Researcher: The starting design is an 88-residue minibinder against an Acinetobacter protein of the DUF2528 family.

Target: MSIWWEIDIKTGIVDHDSISWINDNFEVTEDTVFDLSQDLLQINFKNQKIILDVGWYPDLDANGAFRTELIKDNDWENPIISVESKNIGSLKHDIGRAISDRIYE

Starting binder: NKLALLKALLLKRFRRRMFQLFKSGNADEDTIESNFQKHFIDLFKELGLSAEERKEKFEKILDSIPESVFESADAAVEFFEKTLQKYQ

Backbone model:
């Protein structure tokens, strides 16, 4: 399956999506950061017990970053992938790379 | 204080997440429990708990979850809020 950014999420089920409204021209500023939170995207790959989770950290801080994590077996303390990005293009890459690397076809 | 602000922020985030999960039909037990864990980790770190203490406390919270939590977003949010109030 694919999502609005043409990312193949394979067997993923989108549990939460507060980020698909963002276009490629979005810039994080002191004004726009209020639209970002630690709760932007969650995709569940139930067959592998993996969750892809995206949030902006620190919350409401324009100097923060998108954090893309893969969480296996609900072990939120020890993500198997944890990467950060500062813009939408890099975020799309991080999400796609995380899925390509760890999620079965 | 900072703890009270964190609790309010966590409640707001959790409420939004639960209503979306139930509305989308994705509110199974594992997903709900995973979101409890996600949201409590930040609280427990702010309280200064070690990784082992955070794991132990979360396991006790999971054991205490009433069945109603898995049946509606309102019940899940109510349990989350009551559980947050236990931490000073």
């Amino acid at each position: 399956m694919s999502i609005w950014w043409e990312i193949d999420i394979k067997t993923g089920i989108v549990d939460h999506d507060s980020i698909s409204w963002i276009n490629d021209n979005f810039e994080v500023t002191e004004d726009t950061v209020f639209d970002l939170s630690q709760d932007l995207l969650q995709i569940n790959f139930k067959n592998q017990k993996i969750i892809l989770d995206v949030g902006w950290y620190p919350d409401l801080d324009a100097n923060g970053a998108f954090r893309t994590e893969l969480i296996k077996d609900n072990d939120w303390e020890n993500p198997i992938i944890s990467v950060e990005s500062k813009n939408i293009g890099s975020l799309k890459h991080d999400i796609g790379r995380a899925i390509s690397d760890r999620i079965y076809e | 204080n900072k703890l009270a602000l964190l609790k309010a922020l966590l409640l707001k985030r959790f409420r939004r997440r639960m209503f979306q999960l139930f509305k989308s039909g994705n509110a199974d037990e594992d997903t709900i429990e995973s979101n409890f864990q996600k949201h409590f980790i930040d609280l427990f770190k702010e309280l200064g708990l070690s990784a082992e203490e955070r794991k132990e406390k979360f396991e006790k919270i999971l054991d205490s979850i009433p069945e109603s939590v898995f049946e509606s977003a309102d019940a899940a949010v109510e349990f989350f809020e009551k559980t947050l109030q236990k931490y000073q």

How does it sit?

Modeller: Every structure and outcome here is computed, with no measurement behind it. Two helices do most of the touching. Helix 1 runs past target D59, Q38, D39 and H16, while helix 2 lies against target Q42, D53, W76 and E77. The site is rich in acids, and binder R13, R17, K38 and R54 form salt bridges with them.

Researcher: What does R13N do?

Modeller: Binder R13, on helix 1, hydrogen-bonds to target Q38 and forms a salt bridge with target D59. The substitution is expected to help, and this mutant becomes the parent sequence. N13 hydrogen-bonds to D59, and binder H39 gains a hydrogen bond to target D39. A compact amide may fit here more easily than a long arginine.

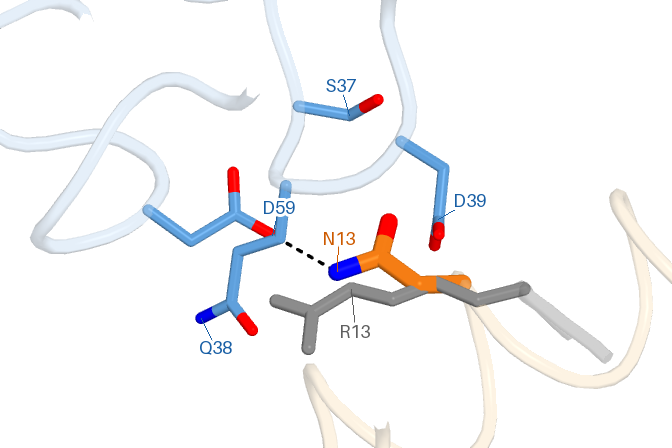
R13N near target Q38, D39 and D59, with the old side chain gray, the new one orange and target residues blue. Dashes in these pictures mark polar contacts in a single prediction; only those that persist from model to model count as bonds in the text.

Researcher: And I41H, on helix 2?

Modeller: Binder I41 rests against target E77. Histidine there is expected to hurt, so isoleucine stays. H41 touches target W76 and hydrogen-bonds to E77, but binder N13 loses its bond to target D59, and binder K38 its salt bridge to target D39. The local gain may come at the cost of how the rest sits.

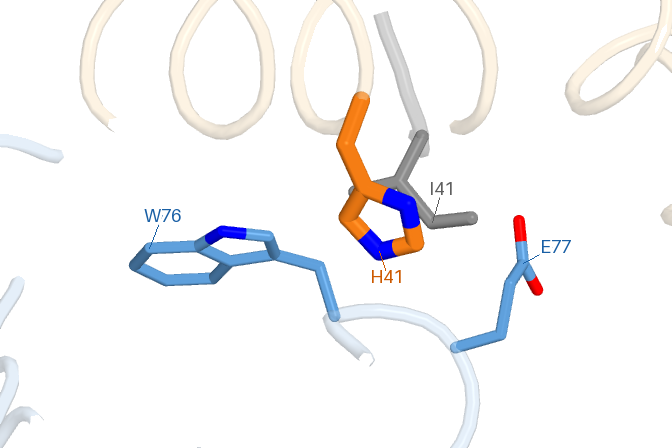
I41H beside target W76 and E77.

Researcher: What about Q20E?

Modeller: Binder Q20, on helix 1, lies against target H16 and hydrogen-bonds to it. Glutamate is expected to help and joins the parent sequence. It makes the same contacts, so they alone don't explain the gain. A carboxylate may simply be a stronger partner for the histidine.

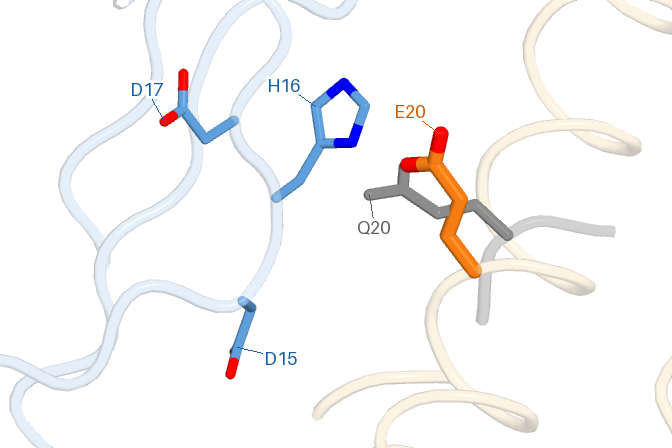
Q20E near target D15, H16 and D17.

Researcher: Suppose N13Y/E20Q/K38V come together.

Modeller: Binder N13 bonds to target D59, and E20 to target H16. Binder K38, on helix 2, bridges target D39 and D53, bonds to the backbone of target Q38 and lies against target W76. This mutant is expected to hurt badly and is dropped. Y13 keeps the D59 bond and touches more of the target, Q20 bonds to the target D17 backbone, and V38 retains only W76. The lost lysine salt bridges are a plausible cause, though the three effects can't be separated.

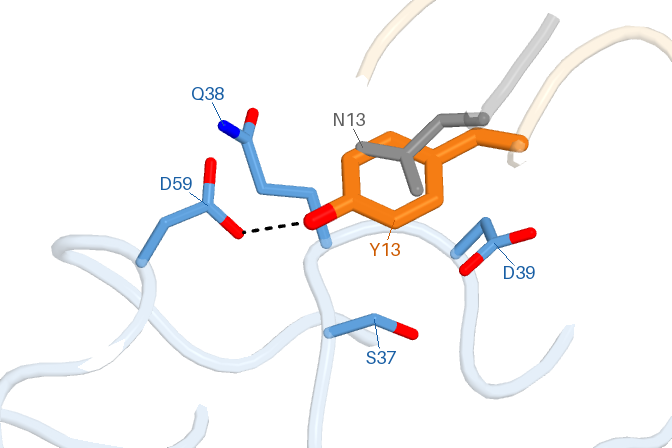
N13Y, one of three substitutions, near target S37, Q38, D39 and D59.

Researcher: How does N13T/R17H/H39S fare?

Modeller: In the parent sequence, N13 bonds to target D59 and H39 to target D39. R17, on helix 1, touches target H16 and D39 and bonds to target Q42. The combination is expected to hurt a great deal, and none of it is kept. H17 bonds to D39, but the D59 and Q42 bonds go, T13 merely touches D39, and S39 has no lasting contact. No single substitution can be blamed.

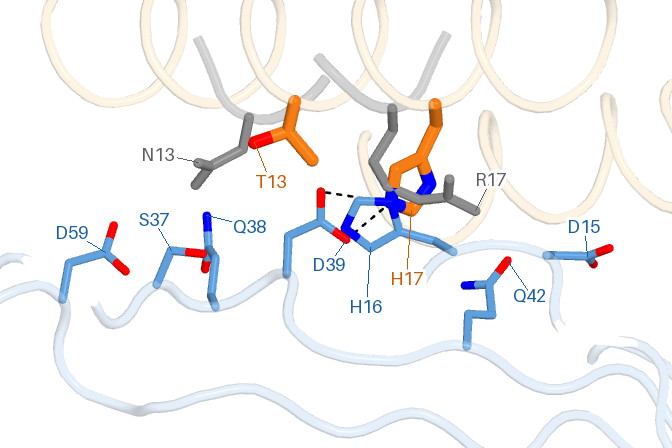
R17H and N13T, with target H16, Q38, D39, Q42 and D59.

Researcher: What if N13D is the only change?

Modeller: It swaps the amide that bonds to target D59 for an acid of similar size. That is expected to hurt, so N13 remains. D13 touches target D39 and brings a negative charge close to D59, which probably repels it.

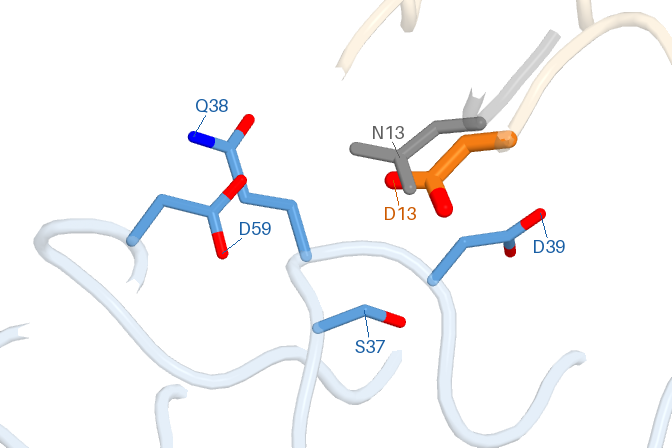
N13D near target D39 and D59.

Researcher: And R17N?

Modeller: Binder R17 spans target H16, D39 and Q42. The shorter residue is expected to hurt and is set aside. N17 bonds to D39 but loses H16 and Q42, and binder N13 lets go of target D59. Asparagine seems too small to cover this patch.

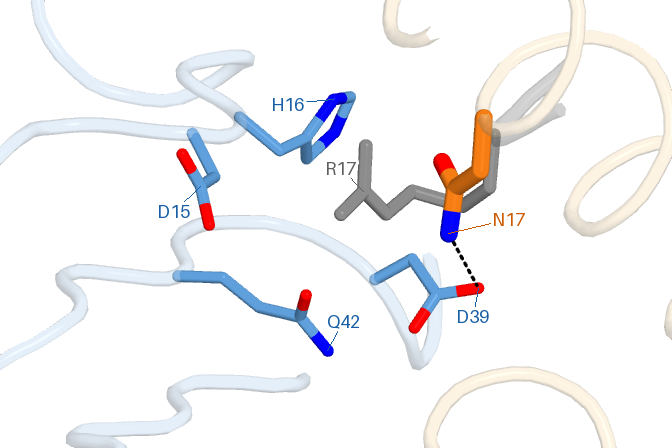
R17N among target H16, D39 and Q42.

Researcher: What happens with K38I?

Modeller: Binder K38 ties together target D39, D53, W76 and the Q38 backbone. Replacing it is expected to hurt severely, and lysine stays. The mutant has no reliable predicted placement, so its contacts can't be read. A branched hydrocarbon presumably cannot stand in for a positive charge between two acids, which also fits the mutant carrying V38.

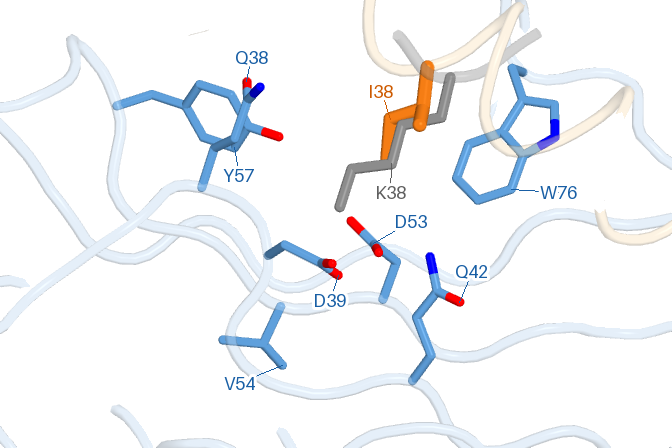
K38I with target Q38, D39, D53 and W76.

Researcher: How about N35Q?

Modeller: Binder N35, on helix 2, only grazes target Q42 in the parent sequence. Glutamine is expected to help and is carried forward. Q35 hydrogen-bonds to Q42, probably because an extra methylene brings its amide within comfortable reach.

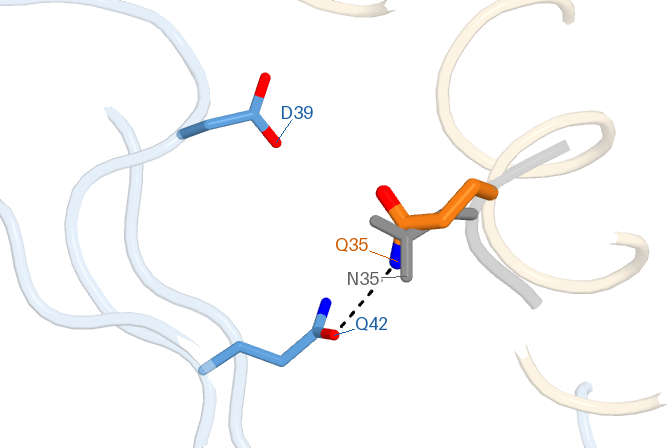
N35Q beside target D39 and Q42.

Researcher: What does E20M do?

Modeller: Binder E20 lies against target H16 and bonds to it. Methionine is expected to hurt considerably, so glutamate is retained. M20 finds no stable contact, and binder H39 loses its bond to target D39. The histidine appears to need a polar partner.

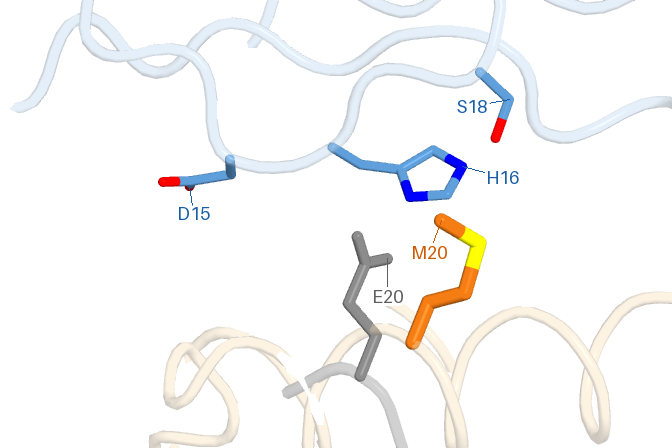
E20M near target D15, H16 and S18.

Researcher: Consider R17I/E20N/P66F.

Modeller: Binder R17 and E20 both touch target H16, and R17 also meets target D39 and Q42. Binder P66 is in a loop with no regular target contact. Together they are expected to hurt heavily, and the parent sequence stands. I17 just brushes D39, N20 scarcely reaches H16, and F66 engages nothing. Binder K12 and R16 gain salt bridges to target D59 and D39, apparently too little to compensate. An effect of F66 on the fold can't be excluded.

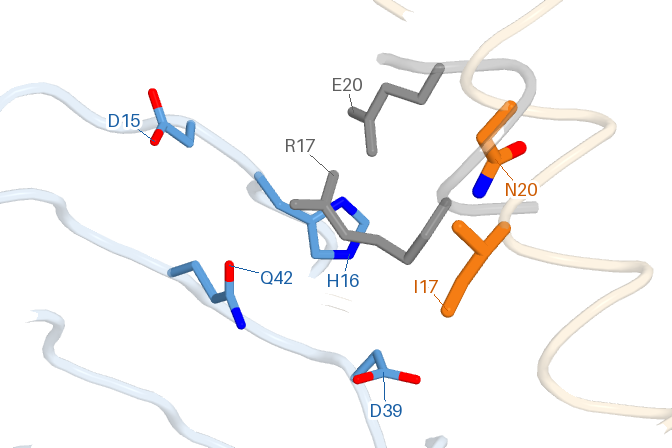
R17I and E20N near target H16, D39 and Q42.

Researcher: And R16V?

Modeller: Binder R16, on helix 1, makes only glancing contact with target S37. Valine is expected to make little difference and isn't adopted. V16 has no persistent contact, suggesting that this position contributes little.

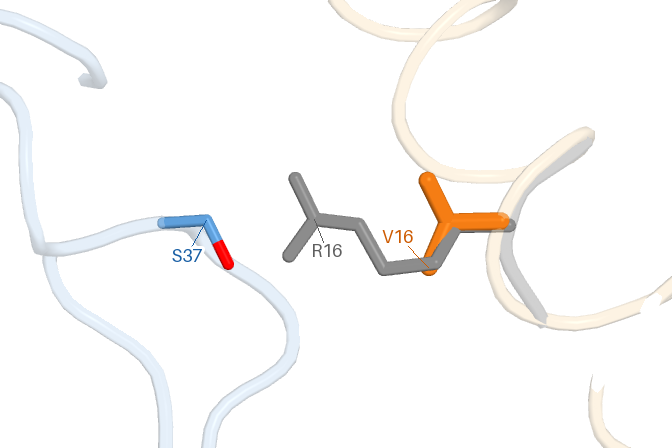
R16V beside target S37.

Researcher: What of R17H/S34H/H39F?

Modeller: Binder R17 spans target H16, D39 and Q42. On helix 2, S34 bonds to target N74 and W76, and H39 to target D39. This mutant is expected to help greatly, and all three enter the parent sequence. H17 touches the same three residues and bonds to D39. H34 keeps both of serine's bonds while adding contact with target I51, and F39 lies against target Q38 and D39. Binder N13 switches its bond from target D59 to Q38, and E20 adds one to the target D17 backbone. The rings may make a snugger interface, but this mutant alone can't apportion credit.

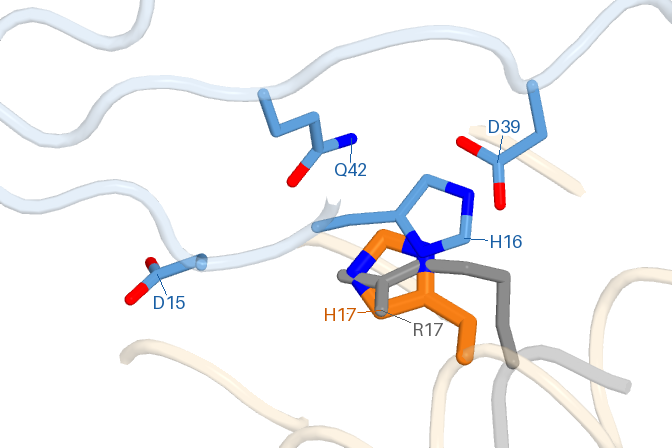
R17H, one of three substitutions, among target D15, H16, D39 and Q42.

Researcher: What if H17R restores the arginine?

Modeller: Binder H17 sits against target H16, D39 and Q42, bonding to D39. Reverting is expected to hurt sharply, so histidine stays. R17 forms a salt bridge with D39 and bonds to Q42, yet binder E20, L21 and D42 lose their contacts with the target D17 backbone, D15 and Q38, respectively. The compact ring probably lets its neighbours settle. So H17 matters in this background, although it also appeared in the unfavorable mutant with T13 and S39.

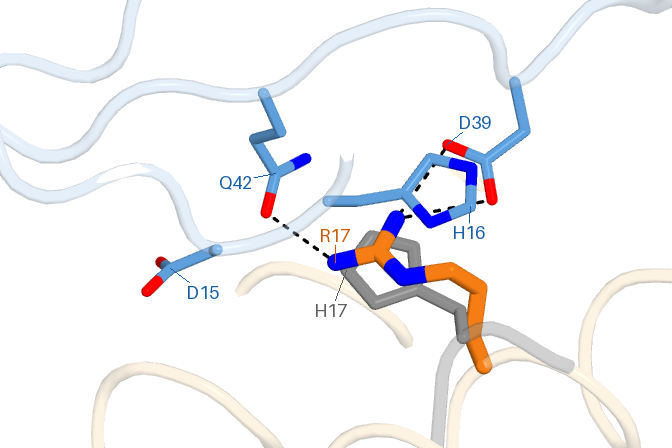
H17R among target D15, H16, D39 and Q42.

Researcher: How does R16Q compare?

Modeller: Binder R16 now touches and bonds to target S18. The substitution is expected neither to help nor to hurt appreciably, and arginine remains. Q16 rests against target H16 instead. As with valine, the position looks tolerant.

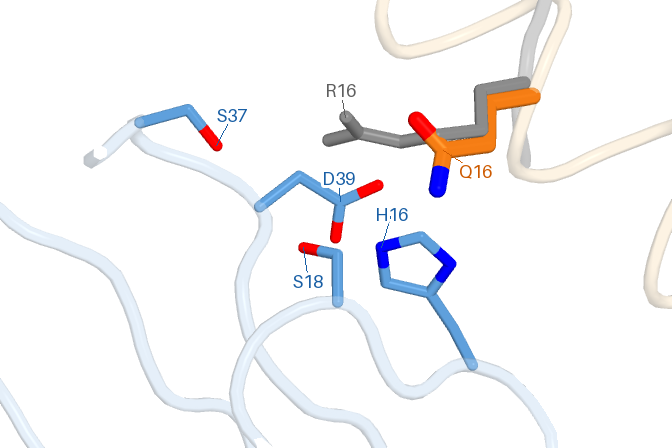
R16Q near target H16, S18, S37 and D39.

Researcher: And L9M?

Modeller: Binder L9, on helix 1, lies against target D59 and L60. Little change is expected, and the parent sequence keeps leucine. M9 only skims D59, so that packing seems to count for little.

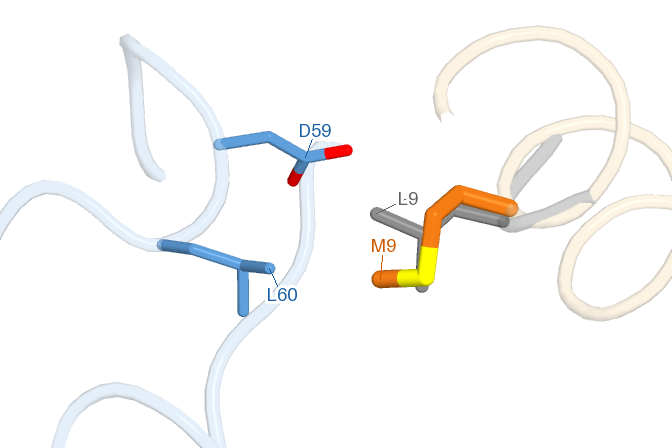
L9M beside target D59 and L60.

Researcher: What does F39A do?

Modeller: Binder F39 covers target Q38 and D39. Alanine is expected to hurt drastically and is discarded. No trustworthy binding arrangement emerges for the mutant. The ring's bulk probably supports helix 2 against that target loop, consistent with the poor showing of the mutant carrying S39.

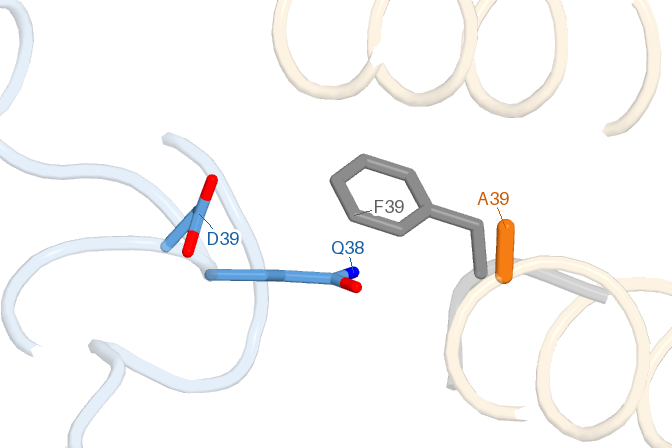
F39A beside target Q38 and D39.

Researcher: Which design is best overall?

Modeller: The one carrying R13N/R17H/Q20E/S34H/N35Q/H39F. It is predicted to bind far better than the starting design, with a confidently modelled interface.

Final binder: NKLALLKALLLKNFRRHMFELFKSGNADEDTIEHQFQKFFIDLFKELGLSAEERKEKFEKILDSIPESVFESADAAVEFFEKTLQKYQ

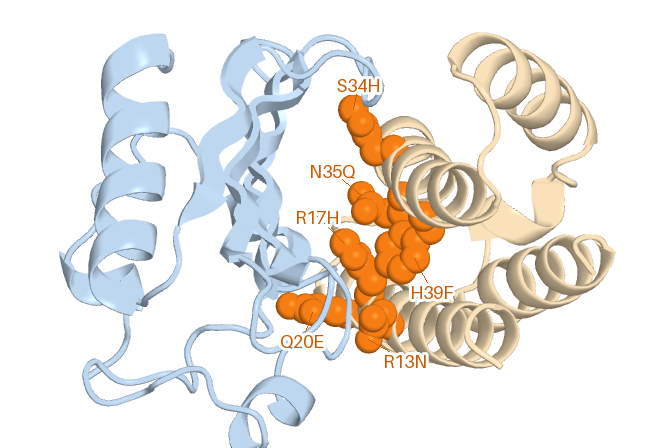
The final complex, with the target pale blue, the binder pale orange and side chains that differ from the start as orange spheres.

Researcher: What does this target want from a binder?

Modeller: The predictions favor a close fit around target Q38 and D39. That means lysine at binder 38, bridging target D39 and D53, a bulky ring such as phenylalanine at 39, and, alongside these, histidine at 17. They also favor a small neutral amide at binder 13, glutamate at 20 for target H16, and glutamine at 35 to reach target Q42. Histidine at binder 34 sits well by target I51, N74 and W76, though its own contribution is unresolved. Binder 9 and 16 tolerate the substitutions tried.

The predictions argue against an acid at binder 13, asparagine at 17, methionine at 20, a branched hydrophobic residue at 38, a tiny side chain at 39 and histidine in place of I41. Even on this acidic surface, a salt bridge is no guarantee: at binder 13 and 17, smaller polar residues end up favored over arginine.